# Fitting two helices to the strands of a MaoC-like domain

An exposed β-strand poses a mixed chemical problem. Its backbone offers hydrogen bonds, while its side chains can put grease and charge right beside each other. A binder has to pair polar groups and cover nonpolar ones across the same small surface. Here an 87-residue minibinder lays two helices against such strands, and their neighboring loops, on a MaoC-like domain protein from Pseudomonas.

Target sequence: MAQKELYWEDLTQGRTWTAKQSVPITTEQIIAFAAEYDPLDIHIDPDLARSSPIGVHCASGVQTFGISQRLMCDALLLQTNVVAGGKIDSFRMVAPVVPGDILKLSAQVVRSLIHAGNHERGWVVFKVDVTTTGGETVLVYEVTVLILRRGAQGGSLPGNVGQQ

Starting binder: SSLLQAIKDAMADKLEEAAMEVQRQITEPEVAIQDELKAIYKQAKKQGNKEMMKITEEIAQEVQKAVQAAMKVIQKIYEELLKKIYN

The predicted pose of the binder on its target:
Amino acid sequence: MAQKELYWEDLTQGRTWTAKQSVPITTEQIIAFAAEYDPLDIHIDPDLARSSPIGVHCASGVQTFGISQRLMCDALLLQTNVVAGGKIDSFRMVAPVVPGDILKLSAQVVRSLIHAGNHERGWVVFKVDVTTTGGETVLVYEVTVLILRRGAQGGSLPGNVGQQ
Amino acid sequence: SSLLQAIKDAMADKLEEAAMEVQRQITEPEVAIQDELKAIYKQAKKQGNKEMMKITEEIAQEVQKAVQAAMKVIQKIYEELLKKIYN
């Protein structure tokens, strides 16, 4: 497990991460994902996709989002004291993802606030951009994550006080 | 009582929503400005215009500093209002 060094106070507005790894996309991966989770013709069948209005065999948007979550985890979230995911806003599939594309990710803190009901936690909003190695944007969204503040209890009790 | 606490929680939730919306109204234009500055920087780099590259970086930094300062003010006001709701 990655060491969780980041607290809400460390995730300041404007701070940016870029995932060090990139993810290549293959025809076989697209079909396998679609067969299990999103079996629309344009994802599961290259021939039907080519004859469709979109005209290309492309990955499910759900697949692309799932890849982005893995890249987010590797780039930063595994280093954070995350409590829970919150919500996703402004989710846009900007361009199709096709076999041969190689996906990259960057994330930036755009907003943050202490949680209104529990001041041991705070909201952080990341703007996430998924691009190809050629620089084309394929997916953008904002994700709101709930993260512990420094000094918050992590589910463990303090040591015995006054018991010694 | 539980009714008073429910009212306070509802007010705090609405305050949280409002504060986040105020922040969003600042950050969405800032992202657009930063994207334009990036495009200008790339063009300056292709032209070998080192002065424009430097000016563009300085403007981007000043915009970011202003947004960060605005965000801190909004966070402080929000936190002060939360204290009043629960006290």

All structures and changes in binding described here are computed, not measured. Each variant is built from, and compared with, the best design so far, called the reference. Mutations are always on the binder, and residues numbered above 100 always belong to the target.

At the start, helix 1 crosses the target's Arg111, Leu113 and Trp123. Helix 2 runs from the target's Gln13 along the backbone of Ser112 and Ile114 to the loop around Ala116.

## Along the strand and into the Ala116 loop

The predicted affinity of Glu30Tyr comes out even with the reference. On helix 1, Glu30 only grazes the target's Gln13, whereas tyrosine hydrogen-bonds to Gln108. An exposed hydrogen bond may do little more than replace one with water. The starting design remains the reference.

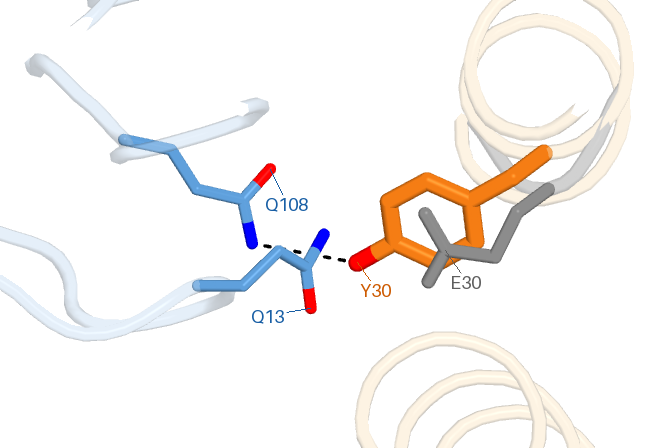
Glu30Tyr near the target's Gln13 and Gln108, with the old side chain gray, the new one orange and target residues blue. These views use one predicted model apiece and draw its polar contacts as dashes; only those that persist from model to model count as bonds in the text.

With Tyr78Val, Glu79Arg and Leu82Ala on helix 2, predicted affinity falls sharply. Tyr78 lies against Leu113 and Ile114 and hydrogen-bonds to the backbone of Ile114 and Ala116; valine keeps only Leu113. Arg79 gives up Ile114 and brings positive charge near Arg149, while Ala82 no longer reaches His119. Any of these could contribute.

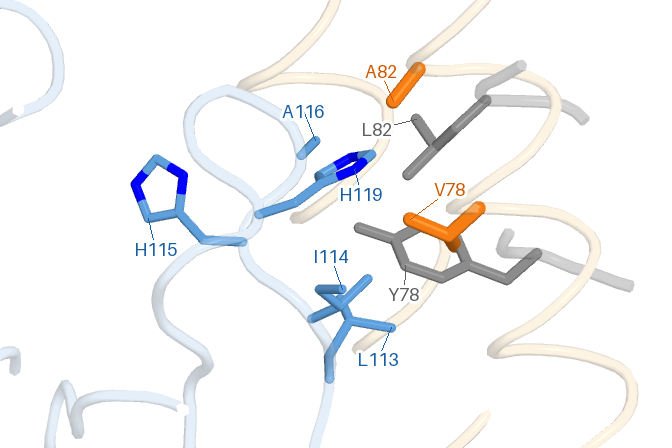
Tyr78Val and Leu82Ala beside the target's Leu113, Ile114, Ala116 and His119.

The modelled hold of Gln23Lys, Val67Pro and Met71Leu is far looser. Originally, Gln23 rests on Arg111 and Leu113 and bonds to the Ser112 backbone, while Val67 and Met71 face the target's Gln13. The variant cannot be placed reliably, so its contacts are unknown. Proline within a helix and lysine beside an arginine are both plausible liabilities.

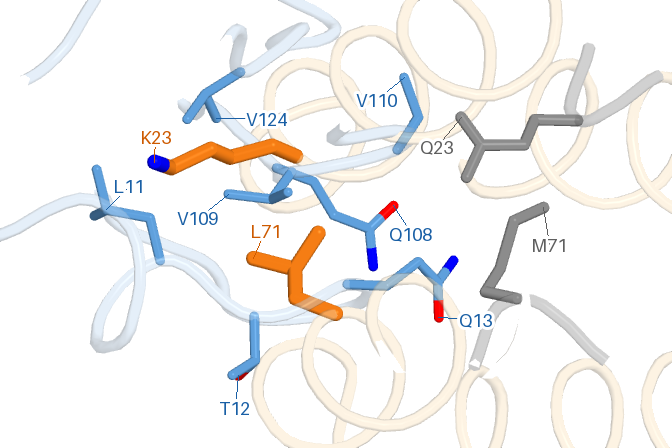
Gln23Lys and Met71Leu, laid onto the earlier design's pose, near the target's Gln13, Gln108 and Val110.

Under Met20Ile, Gln23Lys and Tyr86Lys, predicted binding is much worse. Ile20 loses methionine's contact with Val125. Lys23 keeps the Ser112 bond and stays against the positive Arg111, but leaves Leu113. Lys86 finds the Ala116 backbone, while the binder's Gln75 loses its bonds to Ser112. Thinner nonpolar coverage may be part of the cost.

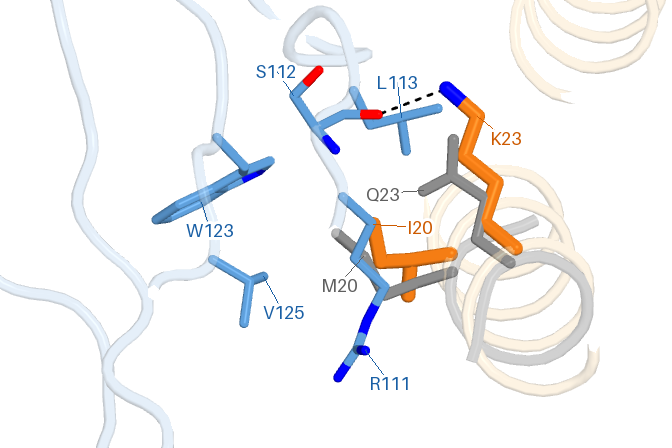
Met20Ile and Gln23Lys with the target's Arg111, Ser112, Leu113 and Val125.

Leu82Gly is predicted to reduce affinity. Leucine covers Ala116 and His119 near the end of helix 2, and glycine makes no lasting contact. The binder's Gln75 again lets go of Ser112. Lost packing and glycine's poor helix propensity probably both matter.

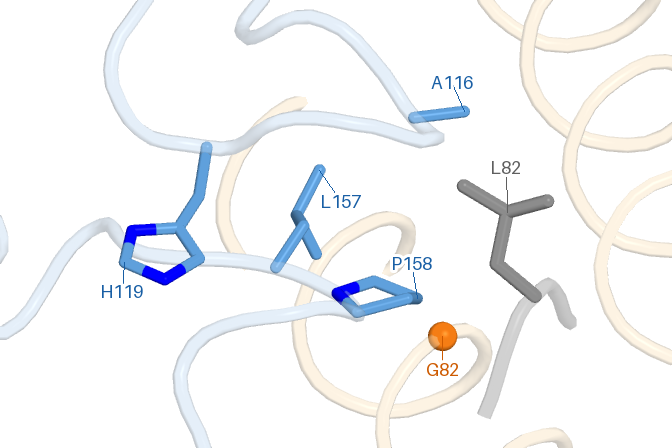
Leu82Gly near the target's Ala116 and His119.

After Glu16Lys, Gln64Met and Tyr86Glu, the binder is expected to lose a great deal of affinity. Glu16 packs against Ala116 and Trp123, hydrogen-bonding to the backbone of the first and the side chain of the second. Lysine, which cannot accept hydrogen bonds, merely leans on Trp123, and the binder's Tyr78 also loses its Ala116 bond. Met64 finds no partner, and Glu86 bonds to His119. Position 16 is the likeliest culprit, though it is not tested alone.

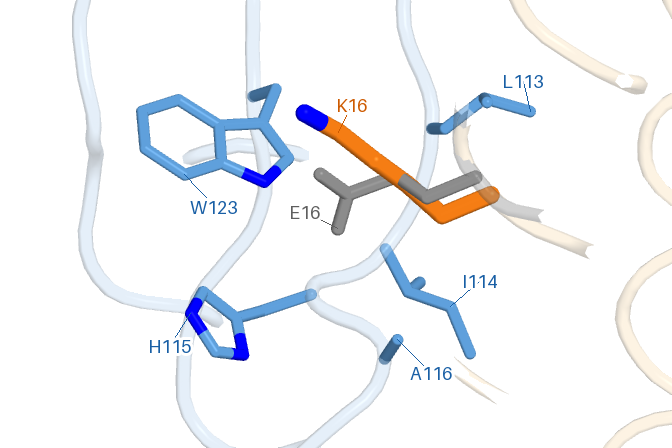
Glu16Lys beside the target's Ala116 and Trp123.

Ala12Leu comes out level in predicted affinity. Leucine turns a glancing touch on Ala116 into real packing, and the binder's Tyr86 gains contacts with Ala116 and His119. The contacts do not explain why this brings no benefit.

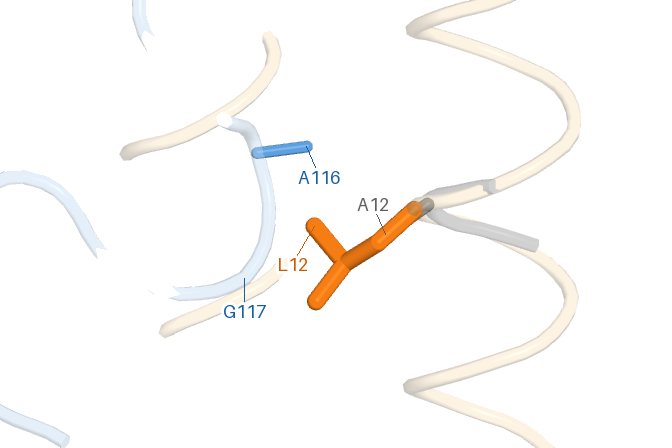
Ala12Leu next to the target's Ala116 and Gly117.

## From Leu113 across to the target's Gln13

With Gln23Met, predicted affinity increases. Methionine keeps glutamine's packing on Arg111 and Leu113 but gives up the Ser112 backbone bond. A flexible nonpolar chain probably suits the leucine and the hydrocarbon stem of the arginine better than an amide that must shed water. This variant becomes the reference.

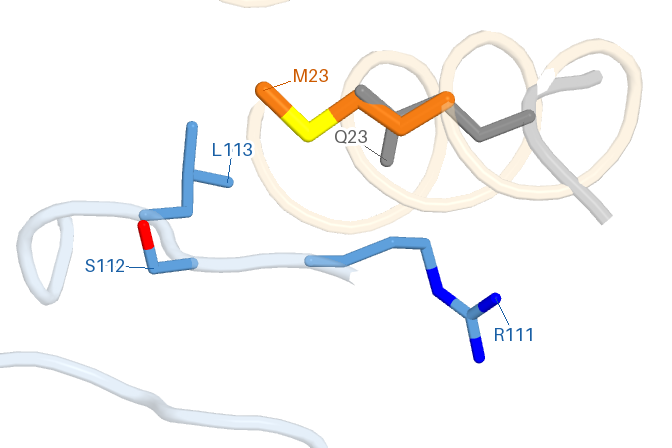
Gln23Met against the target's Arg111, Ser112 and Leu113.

The modelled hold of Met23Gln, Val67Ala and Met71Asn is looser. Gln23 regains the Ser112 bond but loses Leu113. Ala67, like valine, just brushes the target's Gln13, and Asn71 adds a hydrogen bond to it. The extra polar contacts apparently fail to repay the loss of the methionines.

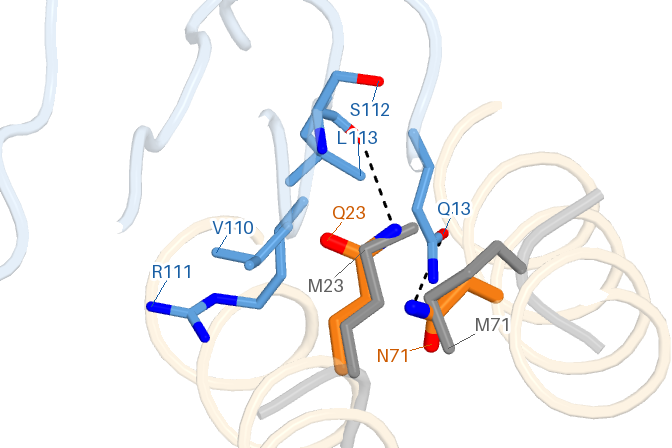
Met23Gln and Met71Asn with the target's Gln13, Arg111, Ser112 and Leu113.

Under Asn49Asp, Gln61Lys and Val67Ser, predicted binding is essentially unaffected. Positions 49, in a binder loop, and 61, on helix 2, stay clear of the target. Ser67 turns valine's faint contact with the target's Gln13 into a hydrogen bond, with no evident net gain. None is kept at this point.

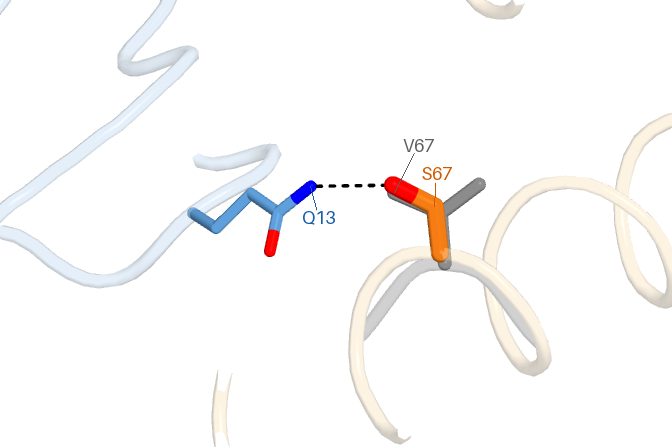
Val67Ser beside the target's Gln13.

Met71Asn alone is predicted to reduce affinity. Methionine lies against the target's Gln13, whereas the shorter asparagine here only skims Gln13 and Val110. The binder's Gln75 also loses its Ser112 bonds. Both Asn71 variants fall behind, with or without a hydrogen bond from it, suggesting that methionine's reach and packing matter more.

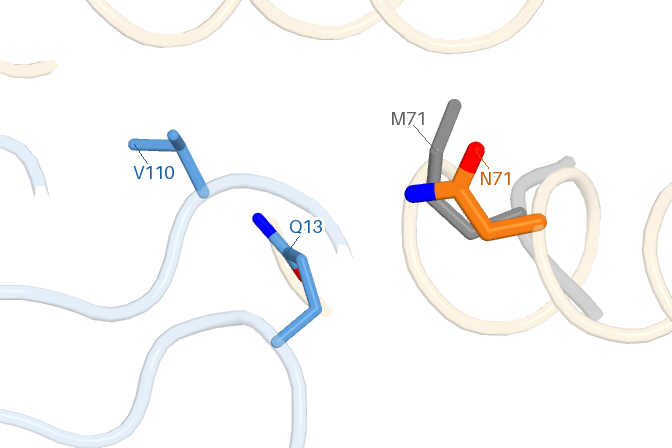
Met71Asn near the target's Gln13 and Val110.

After Gln64Leu, the binder is expected to match the reference. Glutamine barely reaches the target's Gly14, and leucine only brushes Gly14 and Gln13, probably burying too little to matter.

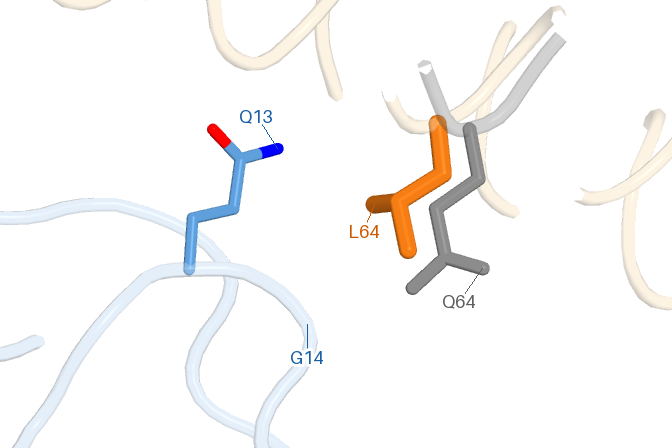
Gln64Leu near the target's Gln13 and Gly14.

Val31Leu, Gln64Leu and Val67Ser together come out ahead in predicted affinity. On helix 1, position 31 trades Lys127 for Val110, a natural nonpolar partner for leucine. Leu64 now settles on the target's Gly14, and Ser67 bonds to its Gln13. Since these last two made no evident difference earlier, Leu31 is a tempting explanation, but the three may depend on one another. All enter the new reference, alongside Met23.

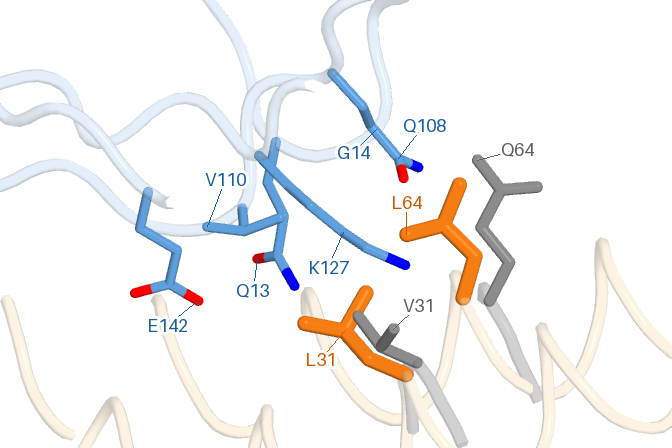
Val31Leu and Gln64Leu with the target's Gln13, Gly14, Val110 and Lys127.

## Around Trp123 and Ala116

With Leu4Gly, Glu16Asp and Glu30Leu, predicted affinity drops steeply. The shorter Asp16 still bonds to Trp123 and touches Ala116, but loses the backbone bond and the packing on tryptophan. Neither Gly4 nor Leu30 contacts the target, although glycine may destabilize helix 1. Keeping the charge at position 16 does not protect this combination.

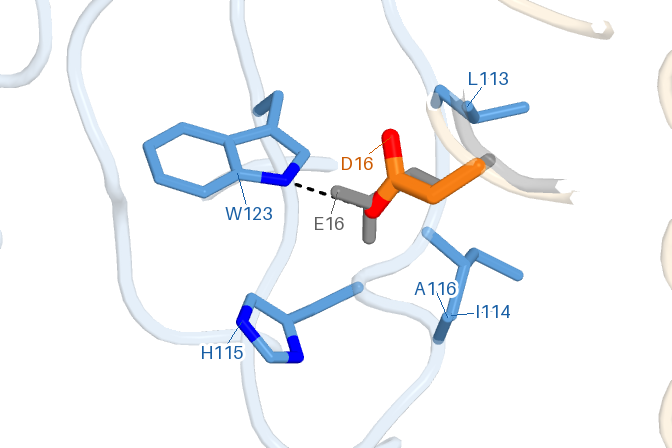
Glu16Asp beside the target's Ala116 and Trp123.

The modelled hold of Glu16Tyr, Ala19Ser and Leu82Tyr is neither firmer nor looser. Tyr16 exchanges glutamate's hydrogen bonds for packing on Leu113 and Trp123, Ser19 loosens alanine's contact with Leu113, and Tyr82 covers Gly117 as well as Ala116. Aromatic surface may offset the lost bonds, so glutamate is not indispensable. The reference stands.

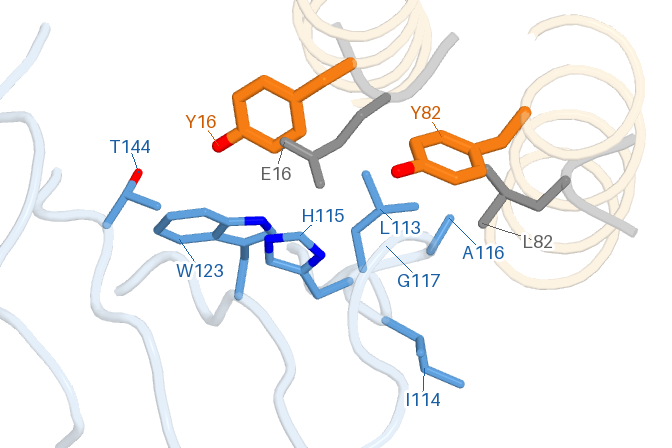
Glu16Tyr and Leu82Tyr with the target's Leu113, Ala116, Gly117 and Trp123.

Under Glu16Thr, Arg24Asp and Ser67Asp, predicted binding is far worse. Thr16 loses Trp123 and only grazes Leu113 and Ala116. Asp24 forms a salt bridge with Arg111 but sits near the negative Glu142, and the binder's Thr27 loses its grip on Arg111. Asp67 drops serine's bond to the target's Gln13. The new salt bridge seems unable to cover these losses.

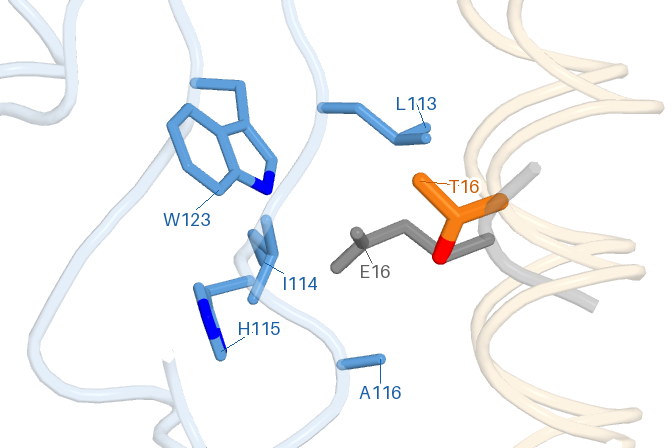
Glu16Thr near the target's Leu113, Ala116 and Trp123.

Tyr78Gln is predicted to reduce affinity. Glutamine preserves the packing on Leu113 and the Ile114 backbone bond, but loses both packing and hydrogen bonding at Ala116. Tyrosine's long ring and hydroxyl appear to span strand and loop in a way that neither glutamine nor valine can.

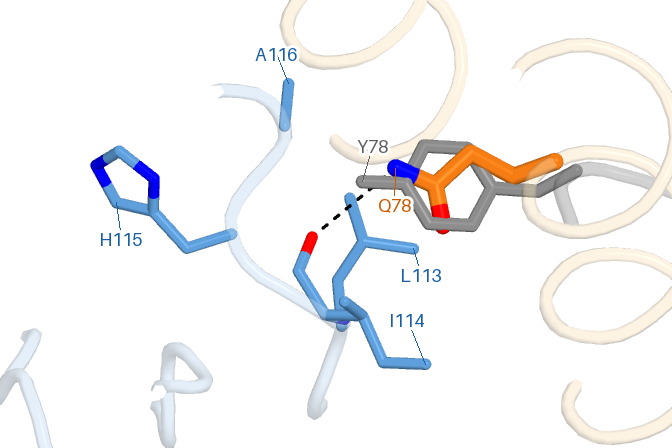
Tyr78Gln along the target's Leu113, Ile114 and Ala116.

## The whole interface

The best design carries Gln23Met, Val31Leu, Gln64Leu and Val67Ser. It is predicted to bind better than the start, and its interface is modelled with confidence.

Final binder: SSLLQAIKDAMADKLEEAAMEVMRQITEPELAIQDELKAIYKQAKKQGNKEMMKITEEIAQEVLKASQAAMKVIQKIYEELLKKIYN

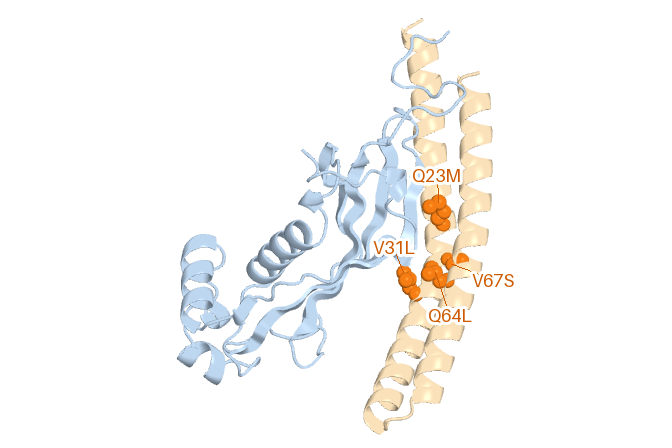
The final complex, with the target pale blue, the binder pale orange and side chains that differ from the start as orange spheres.

The predictions favor nonpolar coverage of the target's strands, combined with hydrogen bonds to its backbone. Single mutations give the clearest evidence: methionine at binder position 23 over Arg111 and Leu113, methionine at 71 against the target's Gln13, tyrosine at 78 spanning Leu113 to Ala116, and a substantial side chain such as leucine at 82.

Evidence from combinations favors glutamate at 16, engaging Trp123 and Ala116, with tyrosine a possible alternative. Leu31, Leu64 and Ser67 are favored as a set. In the final model, the binder's Ala19 and Met20 also cover Leu113, Thr27 holds Arg111, Gln75 bonds to the Ser112 backbone, and Asp35 pairs with Lys127.

The predictions argue against shrinking positions 71, 78 or 82. More tentatively, they disfavor lysine at 23, lysine or short side chains at 16, and proline within helix 2. On this surface, an added hydrogen bond or salt bridge is no guarantee of a predicted gain, especially when packing is given up to make it.